# Nanobody design against a Tremellales thioesterase domain-containing protein

The binder, a nanobody, covers a largely helical surface formed by the N-terminal stretch of a thioesterase domain-containing protein from Tremellales, along with a nearby loop. All structures and outcomes here come from prediction, and none from the bench.

Target: MKPTAEQEALWQSVATMAVYGRDAVRTMRLIETDEVPKADDRGRRRVEGYTIAWEGRVLEDWTNIVGTLHGAASAWIVDTCTSAAMVAIHTDTFWGPPMMAGMTLSMELQYLHAAPLGTKLKIAVTILKCTETLAILRCEITDLETGKLFVVGNHLKTWKPLKAKL

Starting nanobody: QVQLQESGGGLVQPGGSLRLSCAASGSTSSILTRGWYRQPPGKQREWVATINFRGYINYADSVKGRFAISRDNAKNTVYLQMNDLKPEDTAVYYCNAVTIGRLSWGQGTQVTVSS

The two are predicted to dock like this:
């Protein structure tokens, strides 16, 4: 589904907060998101299966010496977009990290095909598991136009539960 | 907790300029970002520009080079300077403020670009 203005505003908050990779994040566009499930009476959302996606592009500054998307840039994309997915499900009353993306515990990437300079990318994140302290997220980087799969990432994130607001 | 009030809309000829203002009141010290959005007739509200608490800015491609977002922290006000206006810029313009876990919208101001 197309993002709502509320979802876009949360993405733009994340995007403008970026320091590392700021120029790349400015070119990314939120293009698809599921409806965020309703929060329960404690402000928790049952979010397994939630999907969110961005459009991006292989930028010149992000290529390796042979002109394709650098492996480290792919890792940054996976880290950034899976973190933004955690922000997208956040509530104001309960849990969700402050700045609300949590900390990386581990991240694993599989590099399946090279993405040449200038390729339009689709970056799709699915939340596979989310508890009060832990999330497991999958990220797929594909060719936006052809669907060719370039990278699959899995990101394990953790945080301490926040206490209720004052 | 954050209240927002837009002003500065109106009718302008193509090529003209307008400056929108968005004054914030209430719990303003917790605002992370301020932004401008617009809703053209018959369309969904779309993003225009964002400025964060440190002054970093991002623009939609359709307005880069023509629109400028700015802020005056002493007045808790953000501005949208709109230059070289086109009929496609006709919309209700909304400002917003994002805090941790909360998003606030203003009520909107009409901008009409017509010959």
């Amino acid at each position: 589904m197309k993002p709502t203005a509320e979802q876009e505003a949360l993405w733009q908050s994340v995007a403008t907060m970026a320091v590392y990779g700021r120029d790349a994040v400015r070119t990314m566009r939120l293009i698809e998101t599921d409806e965020v499930p309703k929060a329960d009476d404690r402000g928790r959302r049952r979010v397994e299966g939630y999907t969110i996606a961005w459009e991006g592009r292989v930028l010149e500054d992000w290529t390796n010496i042979v002109g394709t998307l650098h492996g480290a840039a792919s890792a940054w994309i996976v880290d950034t977009c899976t973190s933004a997915a955690m922000v997208a499900i956040h509530t104001d009353t309960f849990w969700g990290p402050p700045m609300m993306a949590g900390m990386t515990l581990s991240m694993e990437l599989q590099y399946l095909h090279a993405a040449p300079l200038g390729t339009k990318l689709k970056i799709a994140v699915t939340i596979l598991k989310c508890t009060e302290t832990l999330a497991i997220l999958r990220c797929e980087i594909t060719d936006l136009e052809t669907g060719k799969l370039f990278v699959v990432g899995n990101h394990l994130k953790t945080w301490k539960p926040l206490k209720a607001k004052l | 907790q954050v209240q927002l009030q837009e002003s500065g809309g109106g009718l302008v000829q193509p090529g003209g300029s307008l400056r929108l203002s968005c004054a914030a009141s209430g719990s303003t010290s917790s605002i992370l970002t301020r932004g401008w959005y617009r809703q053209p007739p018959g369309k969904q509200r779309e993003w225009v520009a964002t400025i964060n608490f440190r002054g970093y800015i991002n623009y939609a491609d359709s307005v880069k080079g023509r629109f400028a977002i700015s802020r005056d922290n002493a007045k808790n006000t953000v501005y949208l300077q709109m230059n070289d206006l086109k009929p496609e810029d006709t919309a209700v313009y909304y400002c917003n403020a994002v805090t941790i876990g909360r998003l606030s919208w203003g009520q909107g101001t009409q901008v009409t670009v017509s010959s």

Numbering is sequential along each chain, not by an antibody scheme. Each round alters the parent, meaning the best design so far, and substitutions are always in the binder.

Round 1. Versus the parent, a design with arginine in place of Tyr56, threonine in place of Ile57 and histidine in place of Val98 is predicted to bind worse. In CDR2, Arg56 sets a positive charge beside target Arg22, and Thr57 loses the backbone hydrogen bond to target Arg26. His98 in CDR3 adds packing on target Leu10. Charge repulsion is a plausible cost, though it is not isolated.

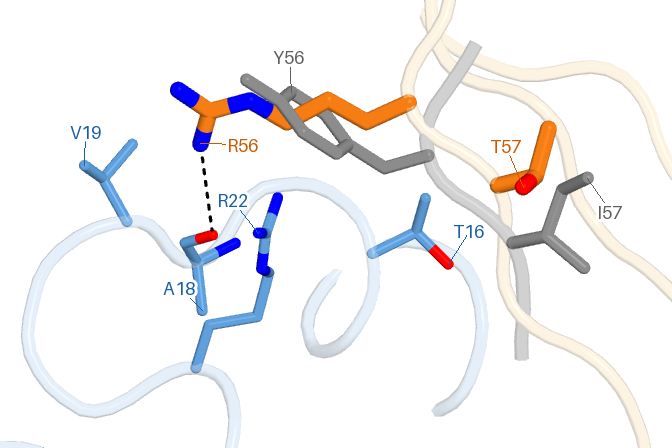
Arginine for Tyr56 and threonine for Ile57 near target Thr16 and Arg22, with old side chains gray, new ones orange and target residues blue. These views use one predicted model apiece and draw its polar contacts as dashes; the text follows the consensus of the predictions, so the two can differ.

Round 2. The binder with isoleucine in place of Thr50, aspartate in place of Tyr56 and serine in place of Asn96 is expected to underperform the parent. Asp56 forms a salt bridge with target Arg22, Ile50 adds packing on target Ser13, and Ser96 has no lasting contact. Binder Asn58 loses its hydrogen bond to target Gln12, and binder Asp61 its salt bridge with target Arg29, which may outweigh the gains.

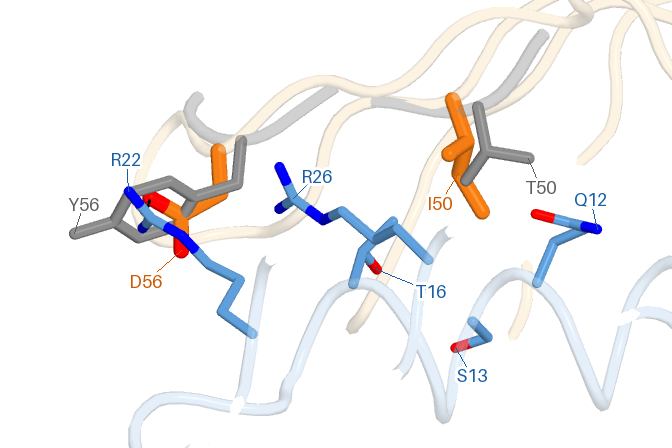
Isoleucine for Thr50 and aspartate for Tyr56, with target Gln12, Ser13, Thr16 and Arg22.

Round 3. The mutant with isoleucine in place of Asn96, threonine in place of Ile100 and asparagine in place of Arg102 should, by prediction, bind far less avidly than the parent. No reliable complex emerges. In the parent, Ile100 rests on target Met99 and Arg102 pairs with target Asp92, so these CDR3 substitutions remove both a hydrophobic contact and a charged partner.

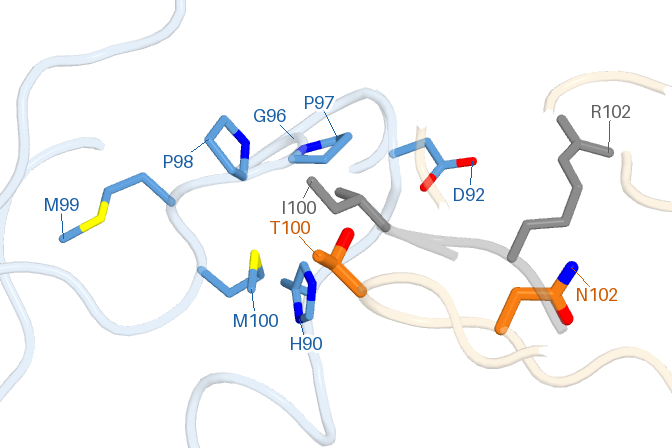
Threonine for Ile100 and asparagine for Arg102, with target Asp92, Pro98 and Met99.

Round 4. Versus the parent, aspartate in place of Tyr56, isoleucine in place of Asn96 and histidine in place of Arg102 give far worse predicted binding. The placement is again uncertain. Asp56 still allowed docking in round 2, so suspicion falls on the features shared with round 3: Ile96 and the loss of Arg102.

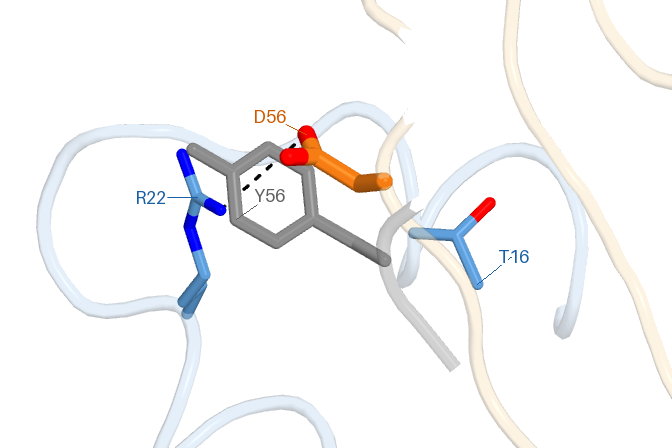
Aspartate for Tyr56, with target Thr16 and Arg22.

Round 5. The binder with phenylalanine in place of Ile100 roughly matches the parent in predicted binding. The ring keeps the contact with target Met99 and adds target Pro98, but extra packing on this loop apparently buys little. The starting design remains the parent.

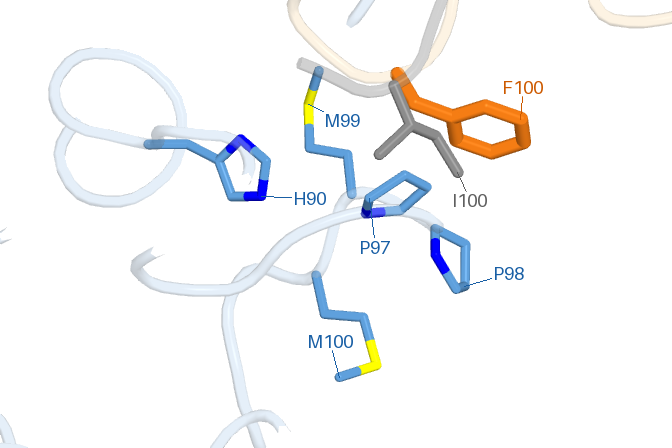
Phenylalanine for Ile100, with target Pro97, Pro98, Met99 and Met100.

Round 6. The mutant with asparagine in place of Tyr56, tyrosine in place of Asn58 and tryptophan in place of Asn96 is expected to bind far less avidly than the parent. It cannot be placed with confidence. The parent's Tyr56 lies against target Arg22, and its Asn58 hydrogen-bonds to target Gln12. Asn96 only grazes the target, yet every design with a larger hydrophobic residue there lacks a reliable pose, perhaps because the base of CDR3 is disturbed.

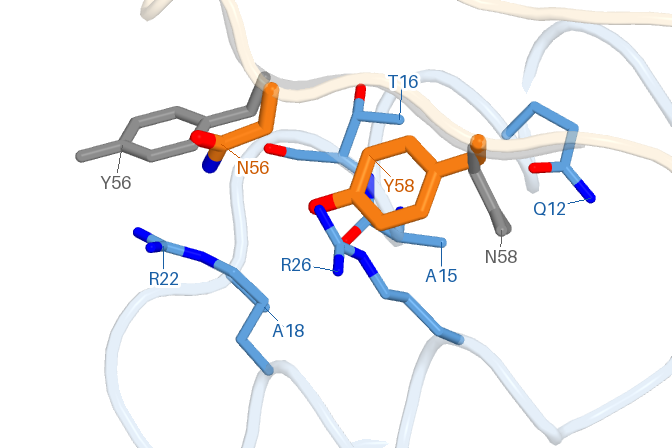
Tyrosine for Asn58 and asparagine for Tyr56, laid onto the parent's pose, with target Gln12, Thr16, Arg22 and Arg26.

Round 7. Versus the parent, a design with serine in place of Thr33 and leucine in place of Tyr59 is computed to bind far worse. Ser33 in CDR1 gains a hydrogen bond to target Ser13, while Leu59 drops a marginal contact with target Arg29. Binder Phe53 comes off target Met17. That lost packing may matter, but the contacts hardly explain so large a drop.

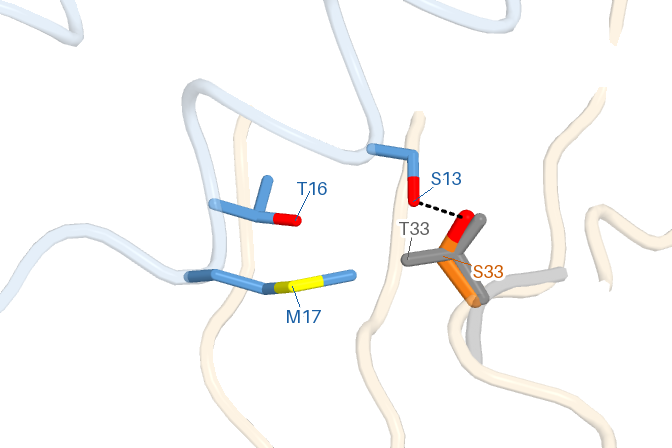
Serine for Thr33, with target Ser13, Thr16 and Met17.

Round 8. The binder with histidine in place of Val98 is predicted to outbind the parent. Valine packs on target Ala9 and Ser13, whereas the longer histidine covers Leu10 and Ser13. Binder Thr33 gains a hydrogen bond to target Ser13 and packing on Met17, and binder Asn58 switches its hydrogen bond from target Gln12 to Thr16. The ring seems to reseat the nanobody along the helix, a benefit probably masked by the other substitutions in round 1. His98 is carried forward.

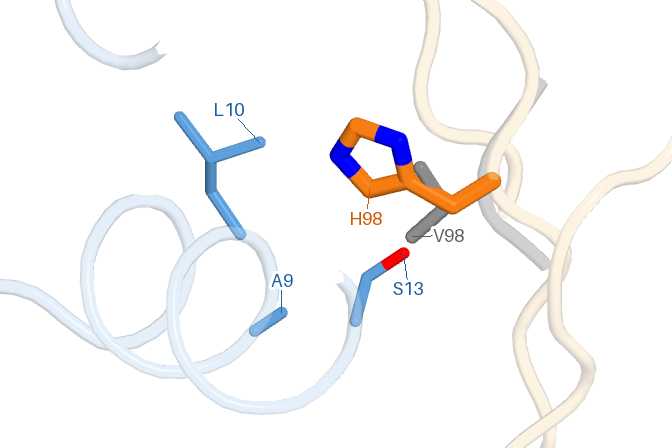
Histidine for Val98, with target Ala9, Leu10 and Ser13.

Round 9. The mutant with valine in place of Thr33 and phenylalanine in place of Ile100 should, by prediction, bind more avidly than the parent. Val33 gives up the hydrogen bond to target Ser13 and packs on Ser13, Thr16 and Met17. Where Ile100 lay on target Pro97, Pro98 and Met100, Phe100 reaches a mostly hydrophobic patch of Leu10, Ser13, Val14, Met17 and Met100, and its backbone hydrogen-bonds to target His90. Phenylalanine made little difference in round 5, so this fit may depend on His98 or Val33. Both substitutions join the parent.

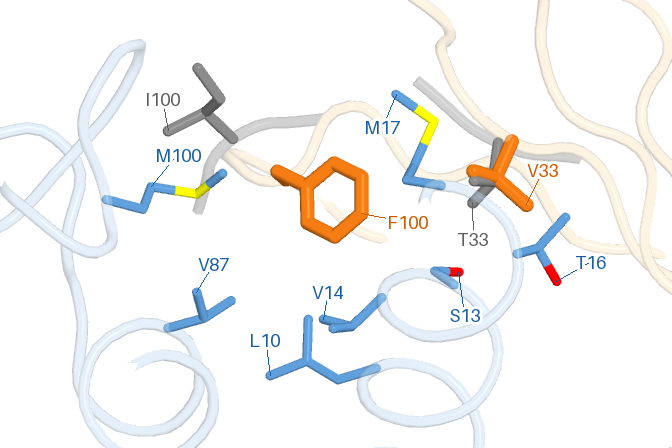
Phenylalanine for Ile100 and valine for Thr33, with target Leu10, Ser13, Val14, Met17 and Met100.

Round 10. Versus the parent, arginine in place of His98 makes predicted binding far worse. Arg98 touches target Ser13 but not Leu10. Binder Phe100 also leaves target Leu10, Ser13 and Val14 and meets target Pro98 instead. A long, charged side chain seems unable to support the neighboring ring as histidine does.

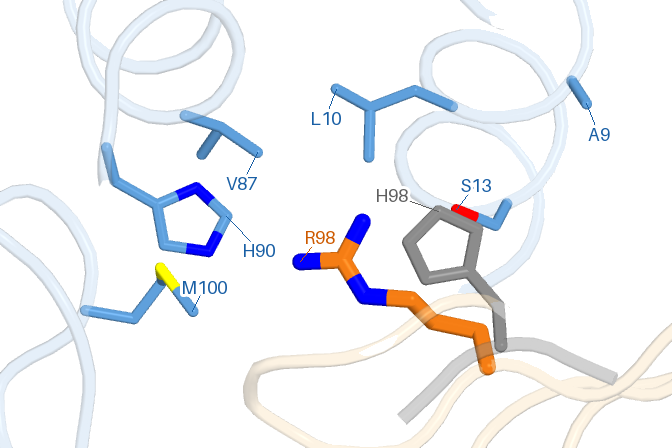
Arginine for His98, with target Ala9, Leu10 and Ser13.

Round 11. The binder with alanine in place of Val33, aspartate in place of Asn58 and isoleucine in place of Leu103 is expected to underperform the parent by a wide margin. No dependable pose results. Alanine shrinks the side chain against target Met17, aspartate removes the donor from an amide bonded to target Thr16 and Arg26, and isoleucine reshapes the residue lying on target Glu6 and Ala9. Any of these could contribute.

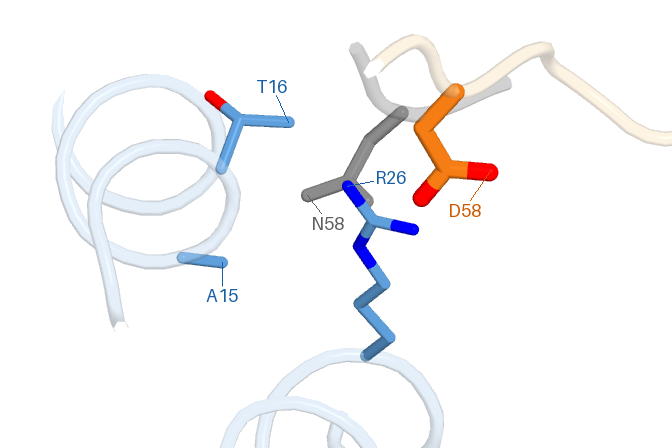
Aspartate for Asn58, with target Ala15, Thr16 and Arg26.

Round 12. The mutant with lysine in place of Leu32, threonine in place of Ile57 and serine in place of Gly101 is expected to bind more avidly than the parent. Lys32, like leucine, only brushes target Met17, and Thr57 keeps the backbone hydrogen bond to target Arg26. Gly101 scarcely meets the target loop, whereas Ser101 hydrogen-bonds to target Asp92. A hydroxyl facing a carboxylate is the likeliest source of the gain, though serine is not tested alone. All three are carried forward.

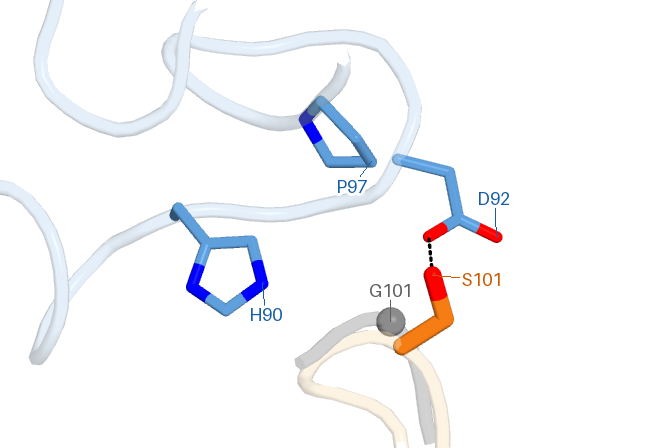
Serine for Gly101, with target His90, Asp92 and Pro97.

Round 13. Versus the parent, leucine in place of Asn52 is predicted to bind far worse, with no trustworthy pose. Asn52 in CDR2 hydrogen-bonds to the backbone of target Thr16 and packs on Thr16 and Met17. Leucine is similar in size but has no polar group, which suggests that this bond helps anchor the loop.

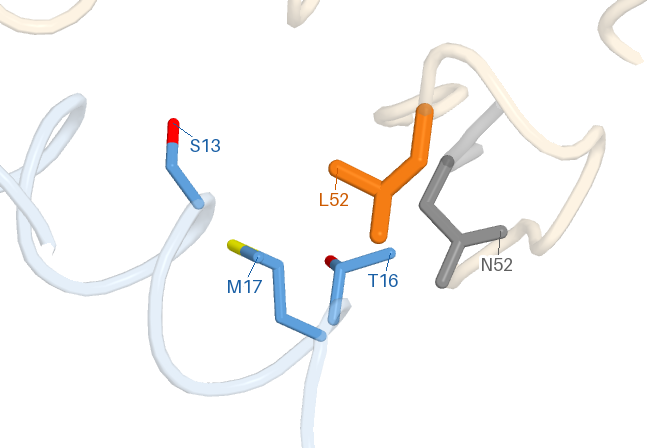
Leucine for Asn52, with target Ser13, Thr16 and Met17.

Round 14. The binder with histidine in place of Asn52 falls far short of the parent in predicted binding. His52 still packs on target Thr16 and Met17, but the bond to the backbone is gone, and binder Asn58 loses its own bond to target Thr16. Polarity alone appears insufficient, so the geometry of the small amide probably matters.

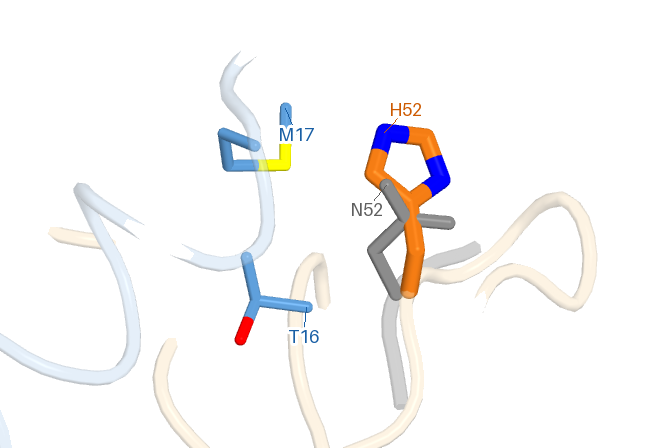
Histidine for Asn52, with target Thr16 and Met17.

Round 15. The mutant with glutamine in place of Lys32, proline in place of Val33 and isoleucine in place of Phe53 should, by prediction, bind far less avidly than the parent. Its position on the target is unresolved. Val33 and Phe53 both pack on target Met17 in the parent. Proline may distort CDR1, and isoleucine offers less surface than the ring, but their effects cannot be separated.

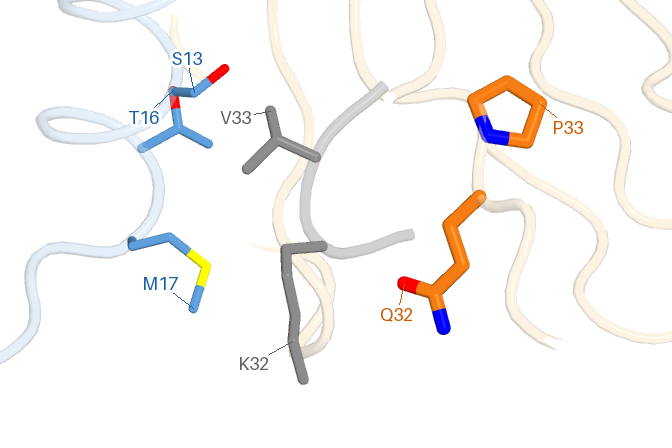
Proline for Val33 and glutamine for Lys32, laid onto the parent's pose, with target Ser13, Thr16 and Met17.

The best design is the one from round 12, carrying Lys32, Val33, Thr57, His98, Phe100 and Ser101. It has a confidently modelled interface and is predicted to bind far better than the starting nanobody.

Final nanobody: QVQLQESGGGLVQPGGSLRLSCAASGSTSSIKVRGWYRQPPGKQREWVATINFRGYTNYADSVKGRFAISRDNAKNTVYLQMNDLKPEDTAVYYCNAHTFSRLSWGQGTQVTVSS

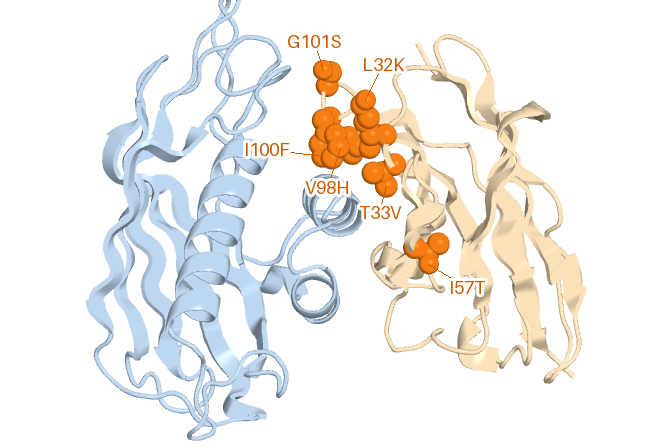
The whole final complex, with the target pale blue, the binder pale orange and side chains that differ from the start as orange spheres.

## What this target wants from a binder

The predictions favor close packing along the target helix from Leu10 to Met17. On the binder, this means a compact ring such as histidine at 98, phenylalanine at 100 reaching target Leu10, Val14, Val87 and Met100, and Val33 and Phe53 against target Met17. Binder Tyr37, Arg45, Trp47, Leu103 and Trp105 cover the earlier turns of the helix.

They also favor small, precisely placed polar groups: binder Asn52 to the backbone of target Thr16, Thr50 and Asn58 to Thr16, Asn58 and the backbone of position 57 to target Arg26, and Ser101 to target Asp92.

The clearest things to avoid are replacing binder Asn52 and putting arginine at 98. Weaker evidence, from combined substitutions only, argues against bulky hydrophobic residues at 96, a smaller residue or proline at 33, replacing Asn58 or Arg102, and a charge of either sign in place of Tyr56.